A minibinder against a Roadblock/LC7 family protein

The binder covered a mostly helical surface on a Roadblock/LC7 family protein from Thermovibrio ammonificans. Alanines, leucine and isoleucines formed the middle of this patch, with charged residues and neighbouring loops around its edge.

Target sequence: MVTPKQVEEILTQVVKDNGLEGAVVADSEGLPIASYIVGDYDEDDIAAASAAILLISDSKLREAGKGSIKQASIEGQDGYMVVAPLGEEFVLTVIAPKNSKLGIVLAAVRSINRKLNL

Starting binder, 83 residues: NKQQKRKIAVAKRLLEQIKKTGNLSNAYLFFDVLLEIDEDDAEELFREFERFVEENNDESLRSFFRIQGPDVLRRIRRRFRRQ

Backbone model:
Amino acid sequence: MVTPKQVEEILTQVVKDNGLEGAVVADSEGLPIASYIVGDYDEDDIAAASAAILLISDSKLREAGKGSIKQASIEGQDGYMVVAPLGEEFVLTVIAPKNSKLGIVLAAVRSINRKLNL
Amino acid sequence: NKQQKRKIAVAKRLLEQIKKTGNLSNAYLFFDVLLEIDEDDAEELFREFERFVEENNDESLRSFFRIQGPDVLRRIRRRFRRQ
């Protein structure tokens, strides 16, 4: 039984250890339950947008015969956003700066998933 | 069903954020999510957004709705009017 405080502690450790800019865990309806964010990001916007992105992407993958979504890796001009299911009921979002190596960002996502085991 | 309830909840969360912030990227996502929802519920949410836009003087949202709204509504209805 994992508490929001325990989730936040894990997010904090991984964000700091991997040079990330933030991580948010939300329920599948887009309500944030825990986060650690470096900077002035709106966790409510991140949670709602991430739930929508995962939902739409999952739908399109299934339509293409590719099964359920494992993750969405989104590269912008100034960084990355990775959105992934966390168990059946939660959504993980990780925000990373431009200079991040995508492999490290994805490893951080996997590390959070393992440590939370939701 | 459970998946439809989840999709509706996500759309409602996006609409709440649009009402608070006027964020156009959330408005684009909102319309995309509506296309994943059954017609009756999708149209109800579409009408809620329409009412908000009509009652507010946010030019960006009004322009967004004028340009994008008709196509989205047509697609919502087309998905469920098979012949």

The binder's first helix lay across target A48, A51, A52 and L55 and reached the loop around target E29, while its second helix met target A49, A52, I56 and S59. All structures and outcomes here were computed, and none was confirmed by experiment. Each variant was made from the best design up to that point, called the parent sequence, and every swap names a binder residue.

The first variant, K2H/A9N/R13L, gave reason to expect neither stronger nor weaker binding. Binder N9 kept the alanine's contact with target E29 and added a hydrogen bond, L13 rested on target G30 as well as L31, and H2 had no lasting partner. Elsewhere, binder N23 replaced Q17 in hydrogen bonding to target D45, and binder R6 lost its packing against target S28. Gains and losses may have cancelled, and the swaps were not kept.

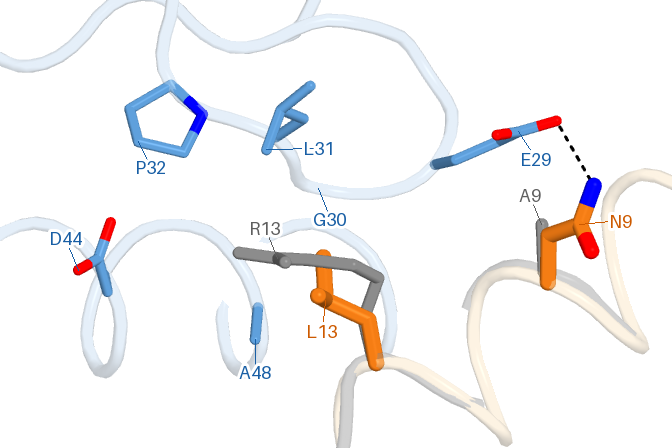
R13L and A9N near target E29, G30 and L31, with old side chains in gray, new ones in orange and target residues in blue. These views use one predicted model apiece and draw its polar contacts as dashes; some don't hold up in repeat predictions, and the text doesn't count them.

The V10N swap was predicted to reduce affinity sharply. Binder V10 had nestled among target E29, A51, A52 and L55, and with asparagine there the binder could not be placed reliably. A polar amide probably paid heavily for leaving water to enter such a nonpolar site. Valine stayed.

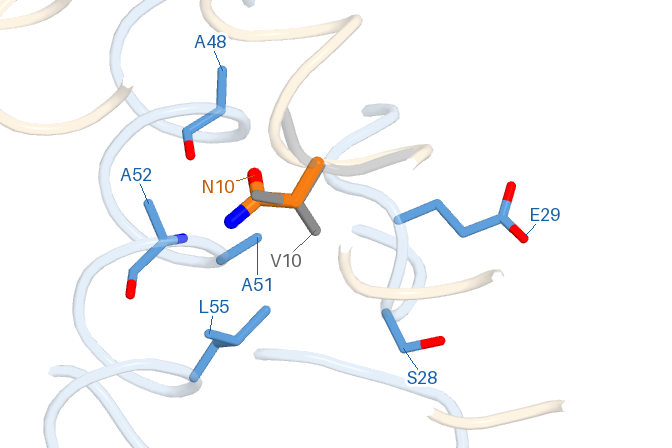
V10N laid onto the earlier design's pose, among target E29, A51, A52 and L55.

Carrying L14Y, the modelled complex appeared far less stable than with the parent sequence. Binder L14 had lain against target A48 and A52, whereas the variant had no dependable binding arrangement. Alanines let helices approach closely, which plausibly left no room for a tyrosine ring. The swap was dropped.

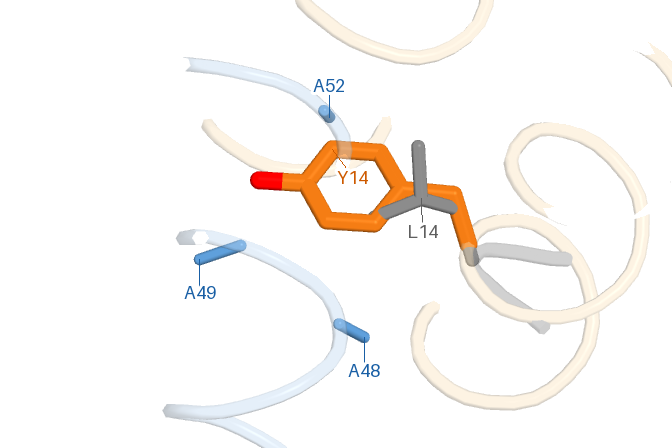
L14Y beside target A48, A49 and A52.

For L14K, predicted affinity went far down. Again no trustworthy placement emerged to replace the leucine's fit on target A48 and A52. Lysine is flexible, but those alanines offer nothing to compensate a buried charge. Together with the tyrosine result, this suggested that both size and nonpolar character mattered, and binder L14 remained.

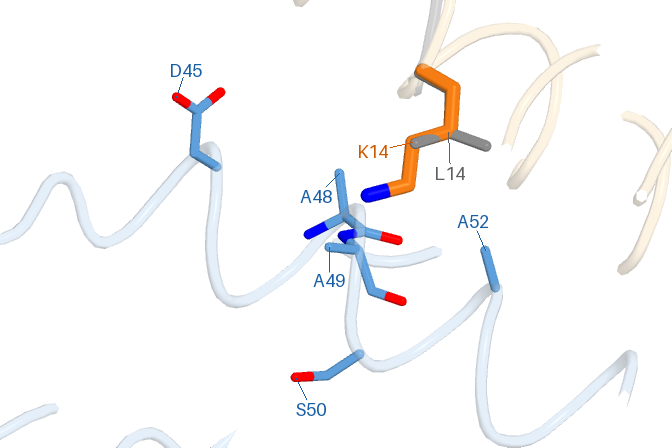
L14K laid onto the earlier design's pose, near target D45, A48, A49 and A52.

With V10M/R13K/K20R, there was reason to expect much weaker binding. In the parent sequence, V10 sat in the middle of the patch, R13 touched target L31 and K20 only grazed target D44. The variant's position on the target was too uncertain to read contacts from. Crowding by the longer methionine was a reasonable suspect, since the other swaps preserved charge, but none was tested alone and none was kept.

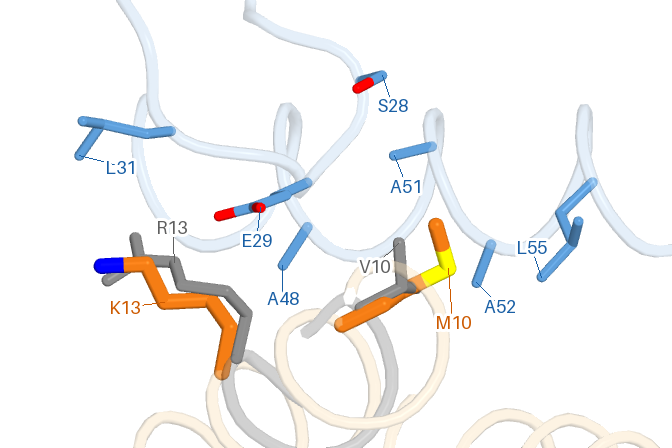
V10M and R13K near target E29, L31, A51, A52 and L55.

The Q17E swap reduced computed affinity. Binder Q17 had leaned on target D44 and hydrogen bonded to target D45. Glutamate has nearly the same shape and still touched both, but it lacks the amide hydrogen donor and brought negative charge close to target D42, D44 and D45. Repulsion from this acidic cluster was the likely cost, and glutamine was retained.

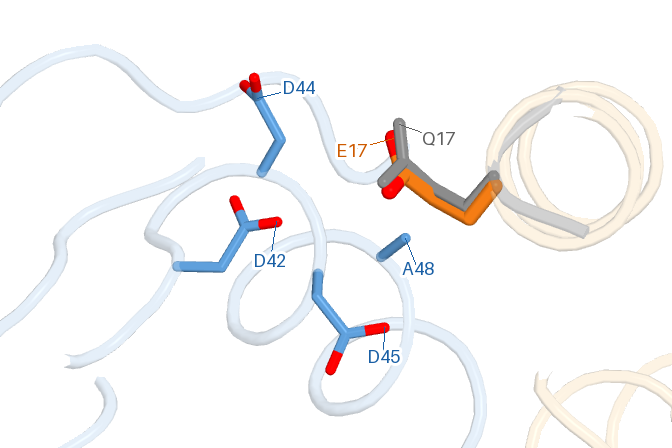
Q17E facing target D42, D44 and D45.

With L14S/L29W/E36L, the predicted complex looked less stable than with the parent sequence. Binder S14 scarcely reached target A48 and A52, which leucine had covered. Binder W29 extended from target A49 onto A52, I53 and I56, and L36 traded the glutamate's polar contacts for packing along target L55, I56 and S59. Lost packing at position 14 may have outweighed any gains, although a combined result cannot judge each swap separately. The set was discarded.

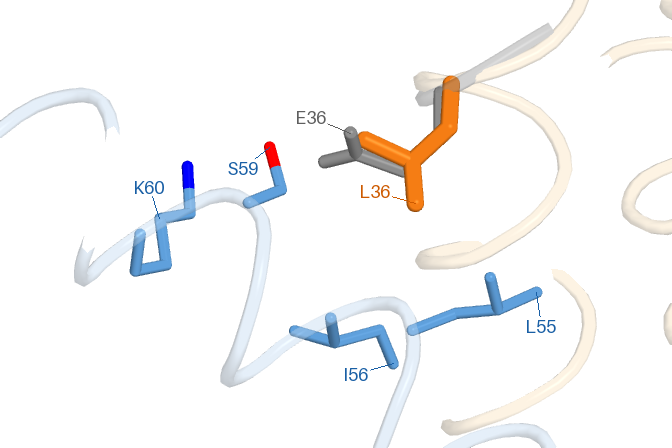
E36L beside target L55, I56, S59 and K60.

For N26L, predicted affinity went up. Binder N26 had hydrogen bonded to target D45, and the leucine instead lay against both D45 and target A49. Meanwhile binder N23, in the loop between the helices, took up a hydrogen bond to D45. The design thus seemed to gain nonpolar contact without depriving the aspartate of a partner. This variant became the parent sequence.

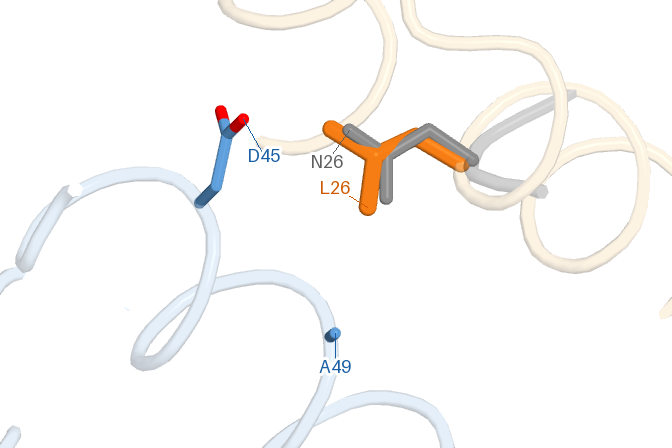
N26L next to target D45 and A49.

E36L, now on its own, gave reason to expect stronger binding. Binder E36 had touched target L55, hydrogen bonded to target S59 and formed a salt bridge with target K60, but it also sat near the like charge of target E63. Leucine settled against target L55, I56 and S59. Exposed salt bridges often contribute little, so better packing and relief from repulsion probably outweighed the loss. The swap was carried forward, showing that a losing combination can contain a useful change.

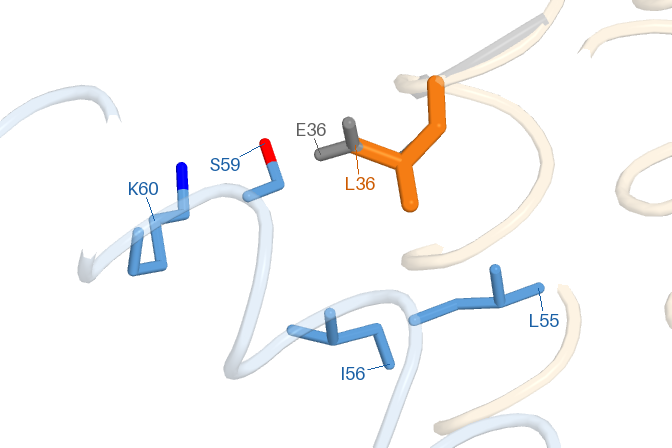
E36L with target L55, I56, S59 and K60.

The R13E swap greatly reduced modelled affinity. In the current parent sequence, R13 formed a salt bridge with target D44. Glutamate gave this up and rested on target L31, and binder Q17 lost its hydrogen bond to target D45. Because leucine at position 13 had been tolerated in an earlier combination, adding negative charge near an acidic surface may have mattered more than losing arginine. The parent sequence was unchanged.

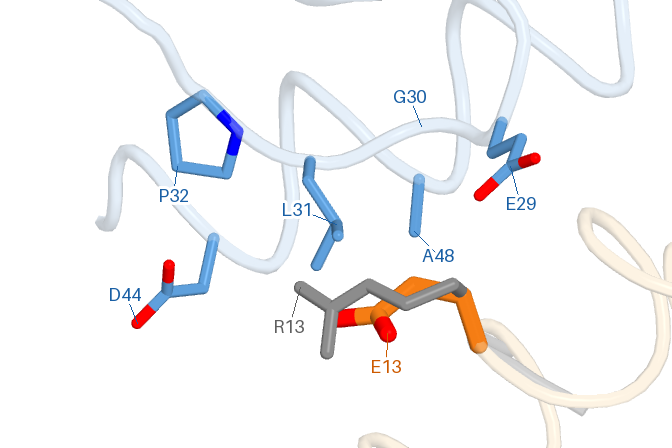
R13E near target E29, L31 and D44.

Carrying N23E/L26K/L29Q, the complex appeared far less stable in the prediction. Binder K26 gained a salt bridge with target D45 but lost the leucine's contact with target A49. Binder E23 put a like charge beside D45 where asparagine had offered a hydrogen bond, and binder Q17 lost its own bond to D45. Binder Q29 still touched target A49 but no longer A52. The new salt bridge evidently could not repay these combined losses, and the swaps were rejected.

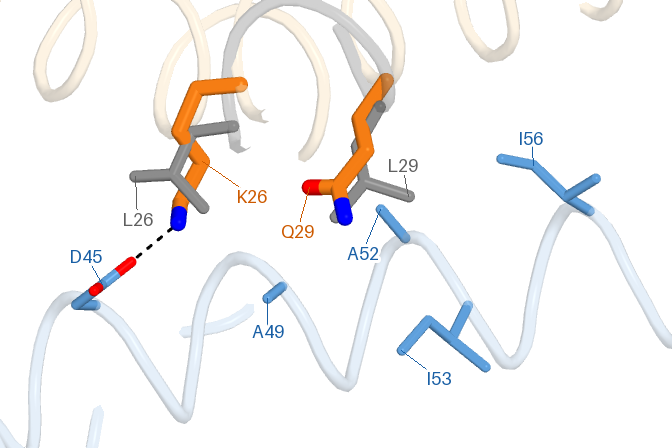
L29Q and L26K near target D45, A49 and A52.

For Q3R/R6L/K7A, computed affinity rose. Binder Q3 had lacked a stable partner, whereas R3 formed a salt bridge with target D58, despite lying near the positive target R62. Binder L6 spread from target S28 onto E29 and L55, while A7 only brushed the L55 that lysine had pressed against. Binder T21 also gained packing on target D45. The salt bridge and the broader nonpolar contact were both plausible contributors, but neither was isolated. All three swaps entered the parent sequence.

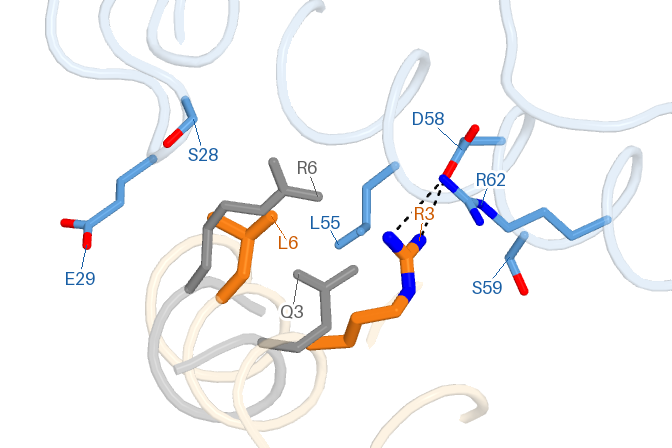
R6L and Q3R near target S28, E29, L55, D58 and R62.

T21S was expected to make binding neither stronger nor weaker. Serine preserved the threonine's hydrogen bond to target D45 but not its packing there, which suggested that the extra methyl group added little. Threonine stayed.

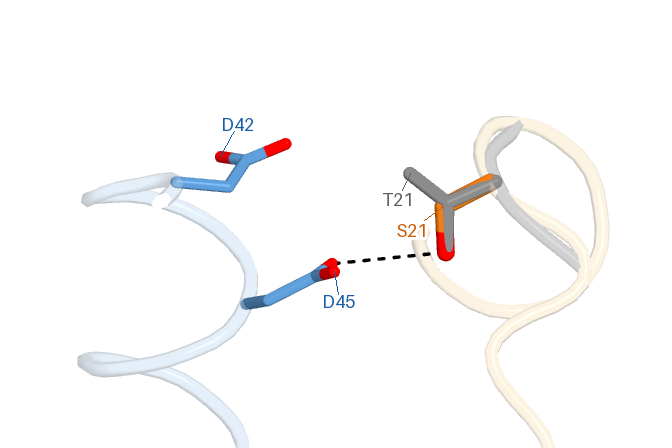
T21S beside target D42 and D45.

The A7S swap was neutral for predicted affinity. Alanine and serine alike only skimmed target L55, so the added hydroxyl apparently had little to gain or disturb. The parent sequence kept alanine.

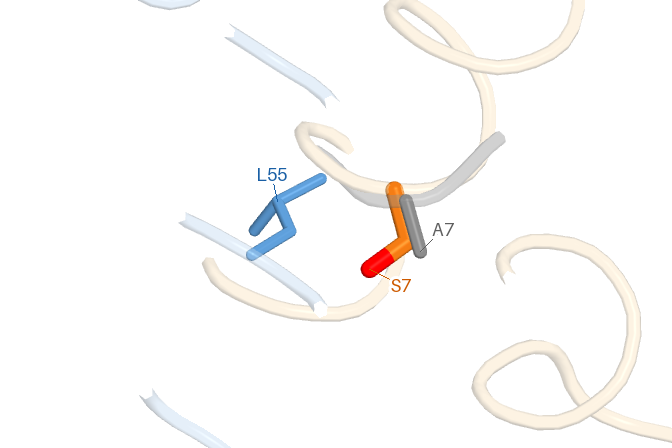
A7S beside target L55.

With Y28A, the modelled complex appeared about as stable as with the parent sequence. Neither side chain held a persistent contact with the target, which probably explained why removing a large ring mattered so little. Binder T21 lost its packing on target D45 without evident cost. The swap was not adopted.

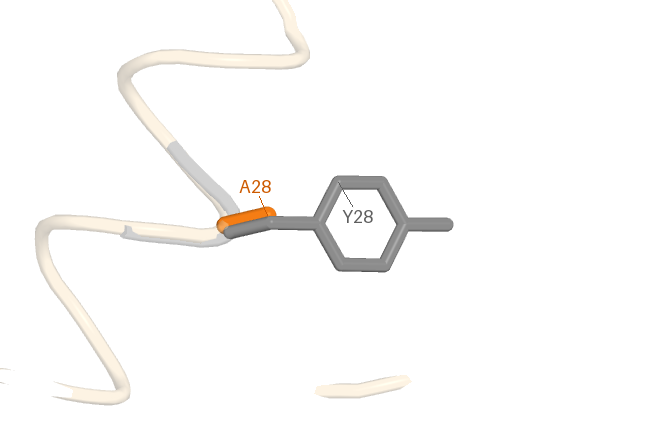
Y28A, with no target residue close enough to be drawn.

For L29M, predicted affinity went down. Methionine touched the same target residues as leucine, A49, A52 and I53. Binder T21 lost its packing on target D45, but that had also happened in neutral variants, so the contacts did not explain the decline. Leucine was retained.

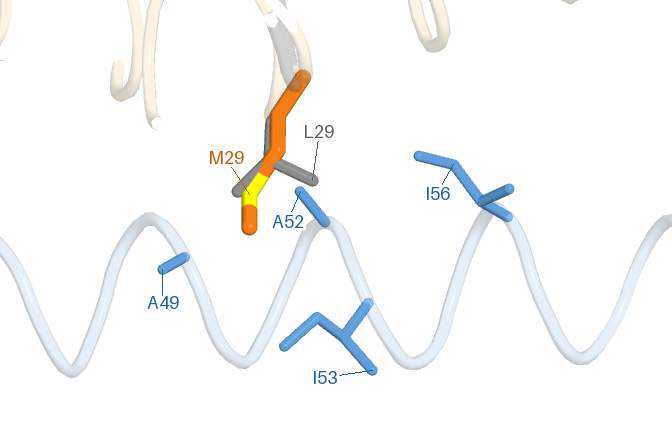
L29M among target A49, A52, I53 and I56.

The best design overall carried Q3R/R6L/K7A/N26L/E36L. It was predicted to bind far better than the starting binder, with a confidently modelled interface.

Final sequence: NKRQKLAIAVAKRLLEQIKKTGNLSLAYLFFDVLLLIDEDDAEELFREFERFVEENNDESLRSFFRIQGPDVLRRIRRRFRRQ

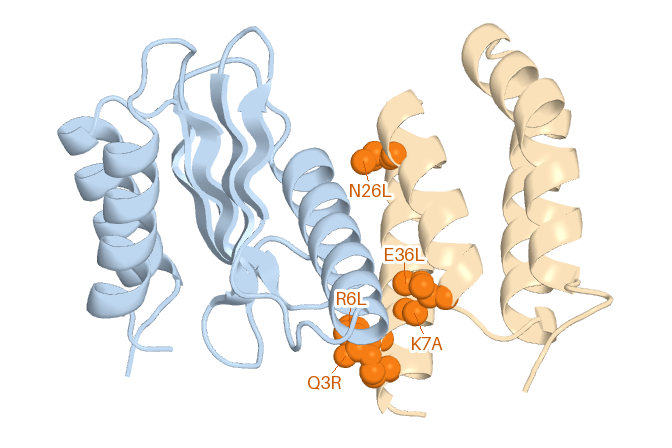
The whole final complex, with the target in pale blue, the binder in pale orange and side chains that differ from the start as orange spheres.

Against this target, the predictions favored medium-sized, branched nonpolar side chains over the central patch. Binder V10 and L14 covered the alanine-rich stretch from target A48 to A52, and every variant that replaced either fared worse. Binder L26, L29, V33 and L36 continued that surface from target A49 to I56, with the leucines at 26 and 36 each helping as single swaps and leucine preferred to methionine at 29. Binder L6 and R3, reaching target L55 and D58 respectively, were favored as part of a group.

At the acidic edge around target D42, D44 and D45, the predictions favored neutral hydrogen bond donors, supplied by binder Q17, T21 and N23, with R13 nearby, which in the final model bonded to the backbone of target G30. Binder positions 7, 21 and 28 tolerated the swaps tried. The changes to avoid, by these predictions, were polar or oversized side chains at binder positions 10 and 14, and negative charge facing the acidic edge, at positions 13 and 17 and probably 23.